Mutating a minibinder against a HicB-like antitoxin

The target is the HicB-like antitoxin of toxin-antitoxin system domain-containing protein from Candidatus Taylorbacteria, possibly a single domain of it.

Target sequence: MNDKILKKYRNLLPARVTVVTRKTKMGFIAEVKEFAYCFTQGRSFGELVEMLNDAIFTYLDIPEKYRGRLGIYLPEKAVSEFNRARTQEAFLELVKKPNISKSIFSRVSLVPA

Starting binder sequence: MKYSIKTKEGVKIEDLISFLRKQETVEVLSQESDKEVRIDTPLNISDLGFLLMEFMMEFGIGGIMEERFEVEEINN

In silico complex, binder last:
């Protein structure tokens, strides 16, 4: 992987995005507020996170081959909860009660130490 | 507010127009081509985006909005 190109794309990526999520009968719809017309959907938390990350990287024209080295956007409150099971449960709690919720998603590194 | 909605791969414009006509908040103004419809609505761009995503979910259309629609506000 070319480190110079990877740095270029990493610099395009915001550290945080604001995500408005609306619950529907079929699942969830999410908007990334910082990007024009950046919407995605998912029937589950996992699918929504995958599709949200796809939407962000697609909006910024980031080639697929670099995406695995650039991190993943996850709900900030869920990330601070320490583990994956708690991350999913924290997100579901955030969106459980209201039809519409707003949350911060932070980009976390997936690169091994 | 008036918008131009252009459809992309996987979206049948006749299905979109039918869906939009059922929405009490949306007036379909004209179909400009086989891939473009113009509407008048009090919805802001964010709320319109959520509405188009509801259409996608109702019609089993996967993917992200950018892959399916191009939306522009029309300034006269």
């Amino acid at each position: 992987m070319n480190d110079k190109i990877l740095k270029k794309y990493r610099n395009l990526l915001p550290a945080r995005v604001t995500v408005v999520t609306r619950k529907t009968k079929m699942g969830f719809i999410a908007e990334v507020k910082e990007f024009a017309y950046c919407f995605t959907q998912g029937r589950s938390f996992g699918e929504l996170v995958e599709m949200l990350n796809d939407a962000i990287f697609t909006y910024l024209d980031i080639p697929e081959k670099y995406r695995g080295r650039l991190g993943i956007y996850l709900p900030e409150k869920a990330v601070s909860e320490f583990n994956r099971a708690r991350t999913q449960e924290a997100f579901l709690e955030l969106v459980k009660k209201p039809n519409i919720s707003k949350s911060i998603f932070s980009r976390v590194s997936l690169v091994p130490a | 507010m008036k918008y131009s909605i252009k459809t992309k791969e996987g979206v049948k414009i006749e299905d979109l127009i039918s869906f939009l006509r059922k929405q009490e908040t949306v007036e379909v103004l004209s179909q400009e081509s086989d891939k473009e419809v113009r509407i008048d609505t009090p919805l802001n761009i964010s709320d319109l985006g959520f509405l188009l995503m509801e259409f996608m979910m109702e019609f089993g259309i996967g993917g992200i909005m950018e892959e399916r629609f191009e939306v522009e506000e029309i300034n006269n």

All structures and binding effects described here come from computer prediction, not from laboratory measurement.

1. F50L+M56F is expected to weaken binding. In the parent sequence, here the starting binder, Phe50 on the second helix rests against the target's strand residues Val20, Arg22, Ile29, Glu31 and Phe39, while Met56 only grazes the target's Gln41. The mutant cannot be placed reliably on the target. Leucine may cover this broad patch less well than a flat ring, but the added bulk at 56 could also be responsible. The parent stays.

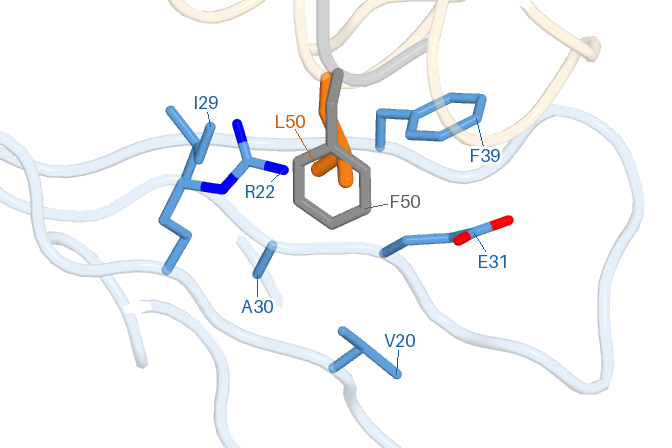
F50L among the target's Val20, Arg22, Ile29, Glu31 and Phe39, with the old side chain gray, the new one orange and target residues blue. Dashes in these pictures mark polar contacts in a single prediction; some don't hold up in repeat predictions, and the text doesn't count them.

2. The M53Y+I64L mutant's predicted affinity sinks far below that of the parent sequence. The binder's Met53, on the same helix, lies across the target's Ile29, Phe39, Thr40 and Gln41, and its loop residue Ile64 meets Ala55 and Thr58 on a target helix. No dependable complex emerges for the mutant. A rigid tyrosine may not fit where methionine can bend, though the altered branching at 64 may matter too. Both mutations are dropped.

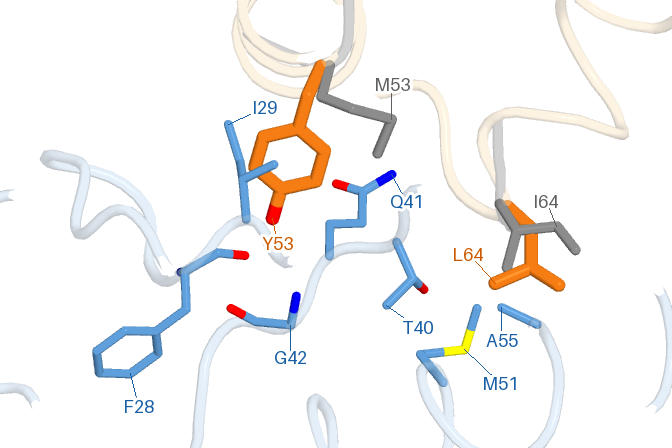
M53Y+I64L laid onto the parent's pose, near the target's Ile29, Thr40, Gln41, Met51 and Ala55.

3. Taken as a pair, F50V+E54Y appears in the prediction to disfavor binding strongly. It shrinks the binder's Phe50 to a short, branched side chain and removes the charge with which its Glu54 forms a salt bridge to the target's Arg22. The mutant's position on the target is uncertain. Either loss could explain the result, and neither mutation is kept.

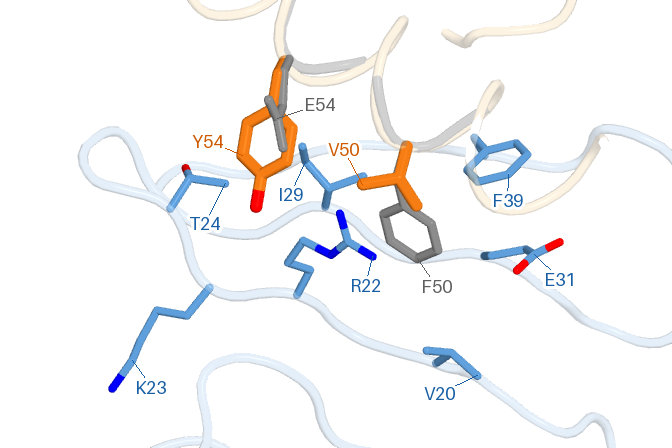
F50V+E54Y overlaid on the parent's pose, with the target's Val20, Arg22, Thr24, Ile29, Glu31 and Phe39.

4. T7V is evaluated for its effect on binding, and the computed call is neutral. Position 7 is in the binder's first strand and makes no lasting contact with the target as either threonine or valine. Exchanging a hydroxyl for a methyl here has little to act on at the interface. The parent sequence retains Thr7.

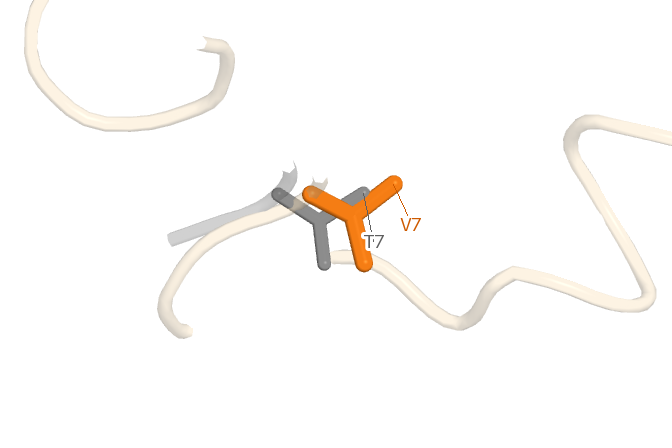
T7V, with no target residue near enough to be drawn.

5. Grafting M65L onto the parent sequence leaves its predicted grip on the target about the same. The binder's loop residue Met65 touches the target's Phe39, and their backbones share a hydrogen bond. Leucine preserves both interactions and also reaches the target's Tyr37. Elsewhere, the binder's Ile64 loses the target's Thr58, and its Glu67 no longer sits close to the like-charged target Asp54. These gains and losses may cancel, and the mutation is not adopted here.

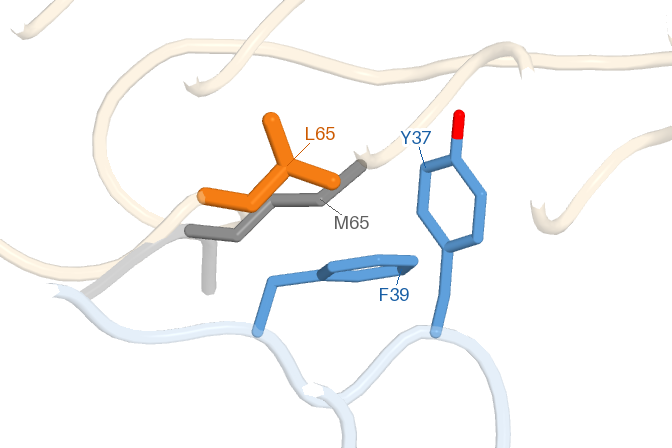
M65L beside the target's Tyr37 and Phe39.

6. Consider D47R+M53L. Relative to the parent sequence, this binder's predicted affinity is sharply lowered, and it has no trustworthy placement on the target. The binder's helical Asp47 forms a salt bridge with the target's Arg22, so arginine would replace an attraction with a repulsion. Leucine at 53 is shorter than methionine and may not span the target's surface from Ile29 to Gln41. The two effects cannot be separated, and the parent is unchanged.

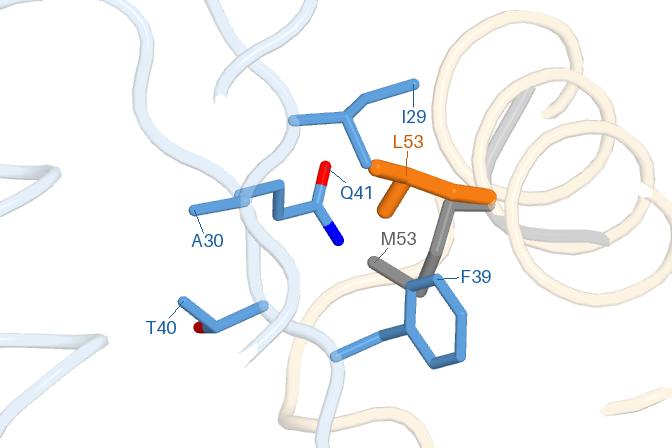
M53L superimposed on the parent's pose, with the target's Ile29, Phe39, Thr40 and Gln41.

7. F50L+I64A is expected to weaken binding greatly, again without a credible complex. Both mutations remove nonpolar surface from the binder: the ring over the target's strands, and most of the side chain that meets the target's Ala55 and Thr58. The drop exceeds that of the first mutant, which also has F50L. This hints that position 64 needs some bulk, although that mutant carries M56F as well. The pair is discarded.

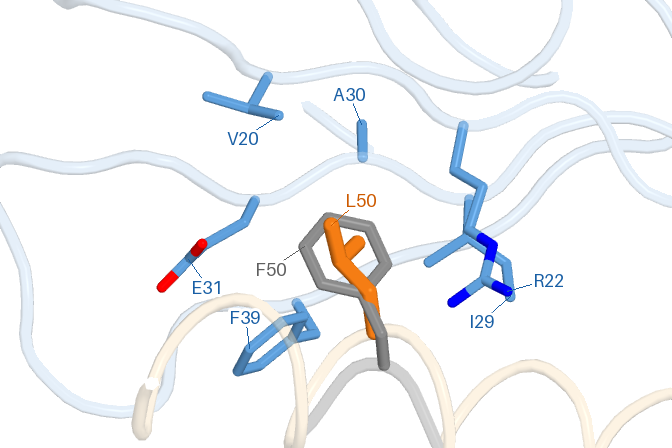
F50L with the target's Val20, Arg22, Ile29, Glu31 and Phe39.

8. The S46A mutant's modelled affinity falls below that of the parent sequence. Ser46, on the binder's second helix, makes a hydrogen bond to the target's Glu31. Alanine lacks only the hydroxyl, yet the binding arrangement becomes uncertain. Because this is a lone mutation, it gives good reason to infer that the hydrogen bond helps seat the helix. Ser46 stays.

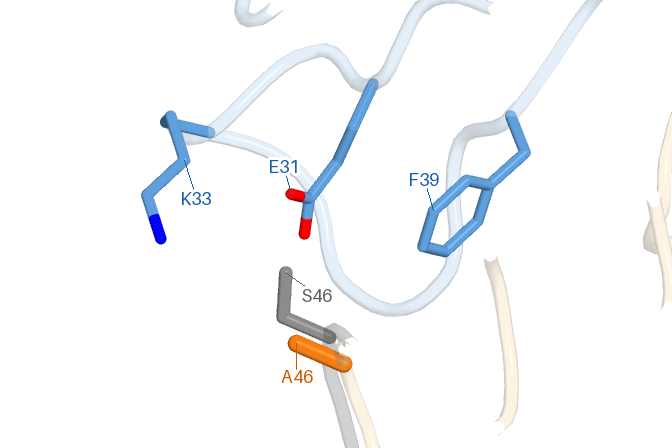
S46A near the target's Glu31, Lys33 and Phe39.

9. Taken together, I64F+E66F appears to favor binding in the prediction. In the binder's loop, Phe64 keeps isoleucine's contacts with the target's Ala55 and Thr58 and extends to Thr40, Met51 and Asp54. The binder's Glu66 only brushes the target's Thr58 and Tyr59, whereas Phe66 settles against both and against Cys38. The binder's Gly63 loses its backbone hydrogen bond to the target's Gln41, and its Glu67 is no longer near the target's Asp54. Burying more nonpolar surface plausibly drives the gain, though neither ring can be credited alone. This mutant becomes the parent sequence.

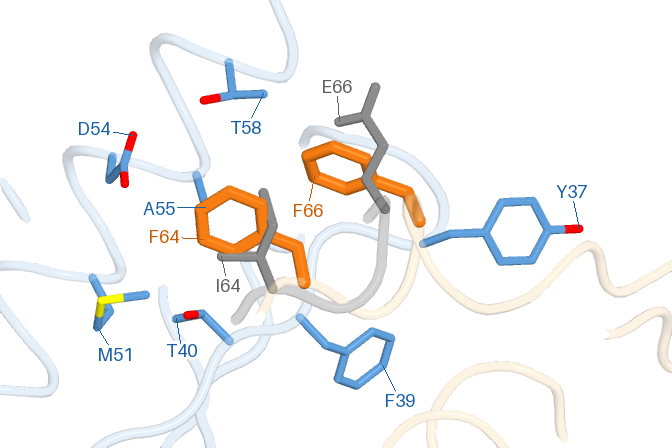
I64F+E66F with the target's Tyr37, Phe39, Thr40, Met51, Asp54, Ala55 and Thr58.

10. I45A is assessed for its effect on binding, and the predicted verdict is favorable. This residue on the binder's second helix touches the target's Tyr37 both before and after the mutation. The binder's Gly63 regains its backbone hydrogen bond to the target's Gln41, while its Val71 loses one to Tyr37. That exchange does not obviously explain the improvement, but a smaller side chain may let the helix settle more comfortably. Ala45 is carried forward.

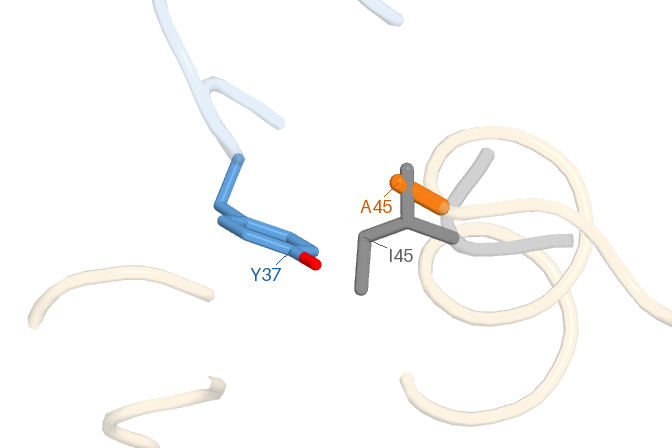
I45A next to the target's Tyr37.

11. Grafting M65S+F66D onto the parent sequence is predicted to loosen its grip severely. The binder's Met65 now lies against the target's Tyr37 and Phe39, and its Phe66 against Cys38, Ala55, Thr58 and Tyr59. The mutant has no well-defined position on the target. Serine could still make the backbone hydrogen bond to Phe39, so the likelier problem is that small polar groups replace nonpolar cover, with a charge at 66 that would be costly to bury. Neither mutation is retained.

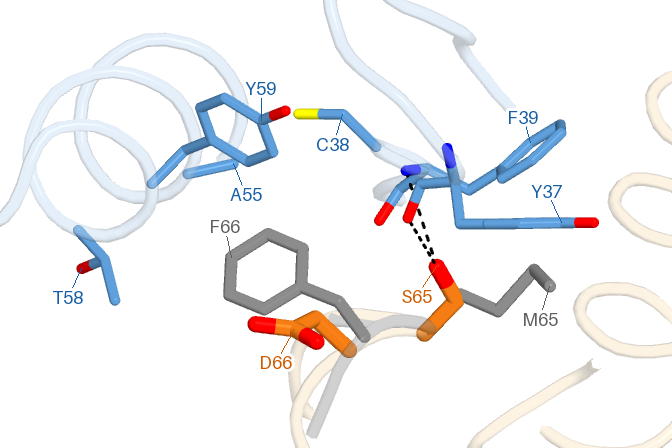
M65S+F66D with the target's Tyr37, Cys38, Phe39, Ala55, Thr58 and Tyr59.

12. Consider F64M+M65L. Compared with the parent sequence, the computed affinity is raised. The binder's Met64 holds on to the target's Asp54, Ala55 and Thr58 but gives up Thr40 and Met51. Its Leu65 does what methionine did, touching the target's Tyr37 and Phe39 and keeping the backbone hydrogen bond. The contacts alone do not explain the gain; a flexible side chain at 64 may simply fit with less strain. M65L was neutral earlier, but with different neighbors, so the credit remains shared. Both mutations enter the parent sequence.

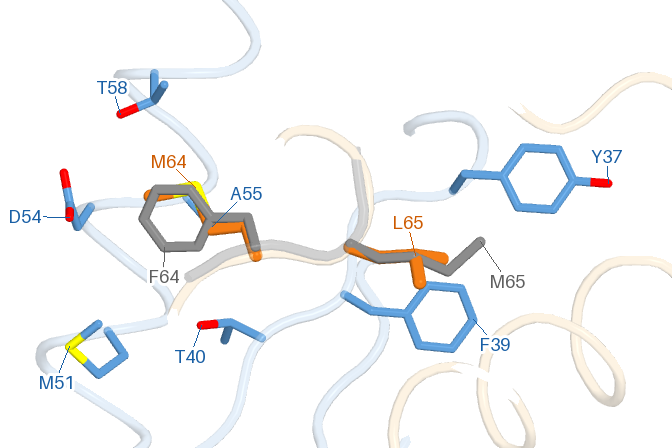
F64M+M65L with the target's Tyr37, Phe39, Thr40, Met51, Asp54, Ala55 and Thr58.

13. G63R+L65R is expected to weaken binding substantially. The binder's Gly63 makes a backbone hydrogen bond to the target's Gln41. Arg63 bonds to the target's Thr40 instead, touches Gln41 and Met51, and forms a salt bridge with Glu47, but it also approaches the positively charged Arg43. The binder's Arg65 keeps leucine's contacts, placing a charged residue by the target's aromatic rings. Although the binder's Phe66 gains the target's Tyr37, its Ala45 and Val71 lose that residue, and its Ile61 loses a backbone hydrogen bond to Gln41. The new interactions seem to come at the expense of the overall fit, and the parent stands.

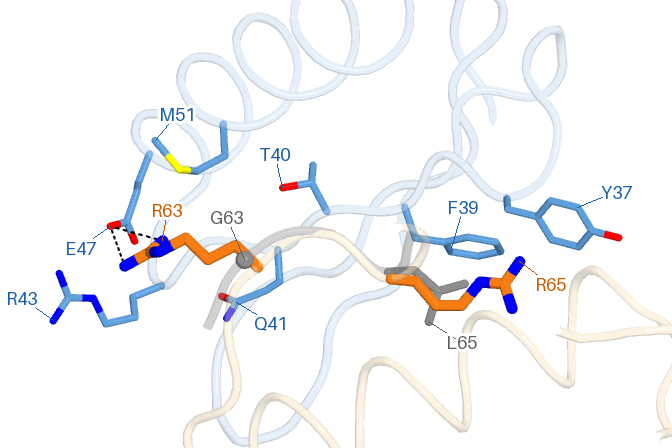
G63R+L65R with the target's Tyr37, Phe39, Thr40, Gln41, Arg43, Glu47 and Met51.

14. The F50M+V71L mutant's predicted affinity drops below that of the parent sequence. The binder's Met50 still reaches the target's Arg22, Ile29 and Phe39, but misses the Val20 and Glu31 that phenylalanine also covers. In the binder's fourth strand, Leu71 touches the target's Tyr37 just as valine does. The lost coverage makes position 50 the likelier cause, in line with the earlier mutants there, though it is never changed alone. Phe50 and Val71 remain.

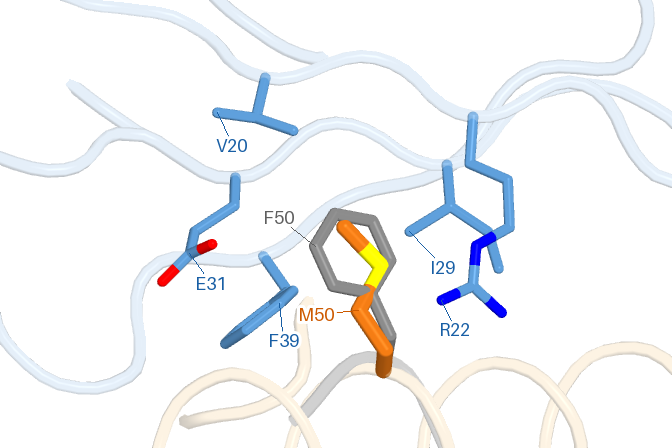
F50M among the target's Val20, Arg22, Ile29, Glu31 and Phe39.

15. Taken as a pair, A45L+D47E appears in the model to disfavor binding heavily. The binder's Leu45 touches the target's Tyr37, as alanine already does. Its Asp47 by now only skims the target's Arg22, and the longer Glu47 finds no steady partner. Such modest contact changes do not account for so large a drop. Crowding at 45 would agree with the benefit of I45A, but D47E may contribute. The parent sequence is kept.

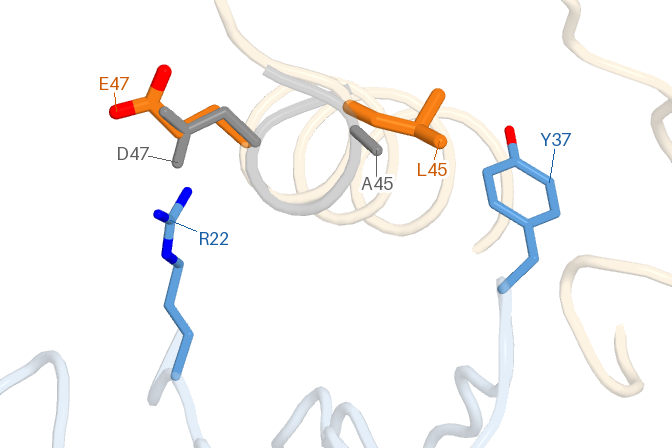
A45L+D47E near the target's Arg22 and Tyr37.

16. E54I is evaluated for its effect on binding, and the computed call is unfavorable. The binder's Glu54 forms a salt bridge with the target's Arg22. Isoleucine trades this for contacts with the target's Thr24 and Ile29, and the binder's Glu58 comes to touch the target's Met26. The added packing apparently does not repay the lost charge pair, so Glu54 stays.

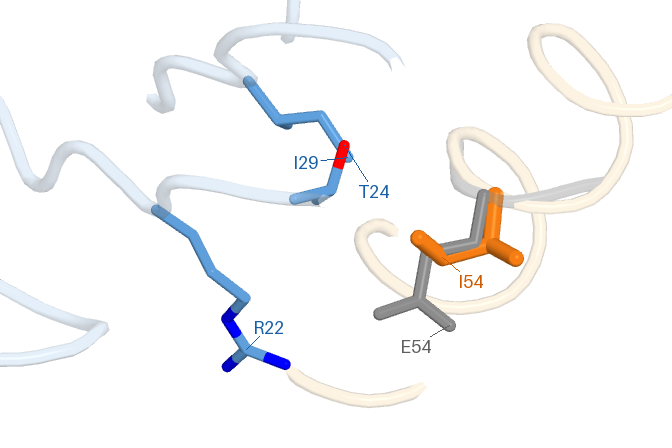
E54I with the target's Arg22, Thr24 and Ile29.

The best design overall is mutant 12, which differs from the start by I45A+I64M+M65L+E66F. It is predicted to bind far better than the starting binder, and its modelled interface is a confident one.

Final binder sequence: MKYSIKTKEGVKIEDLISFLRKQETVEVLSQESDKEVRIDTPLNASDLGFLLMEFMMEFGIGGMLFERFEVEEINN

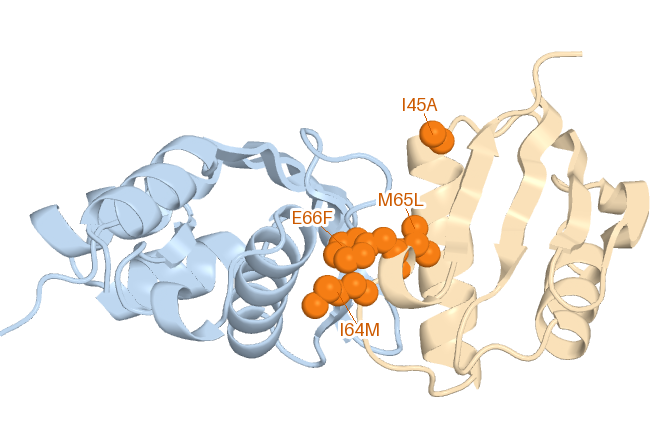
The whole final complex, with the target pale blue, the binder pale orange and the side chains that differ from the start as orange spheres.

The predictions favor a binder whose helix covers the target's strands with nonpolar side chains, flanked by specific polar partners. On that helix, they favor an aromatic Phe50 over the target's Val20, Ile29 and Phe39, a hydroxyl at 46 for the target's Glu31, an acid at 54 for its Arg22, and a small alanine at 45 beside its Tyr37. The binder's Met53 and Met57 lie over the target's Ile29 and Gln41, though Met53 is changed only in pairs and Met57 is untested.

In the binder's loop, the predictions favor keeping the backbone hydrogen bonds from Ile61 and Gly63 to the target's Gln41, and from residue 65 to its Phe39. Nonpolar side chains do best here: methionine at 64 against the target's Ala55 and Thr58, leucine or methionine at 65 by its Tyr37 and Phe39, and phenylalanine at 66 against its Cys38, Thr58 and Tyr59. The binder's Val71 adds contact with the target's Tyr37.

The clearest things to avoid, by these predictions, are losing the binder's hydroxyl at 46 or its acid at 54. Evidence from paired mutations also argues against giving up the ring at 50, restoring bulk at 45, putting a positive charge at 47, and placing small polar or charged side chains at 63, 65 and 66.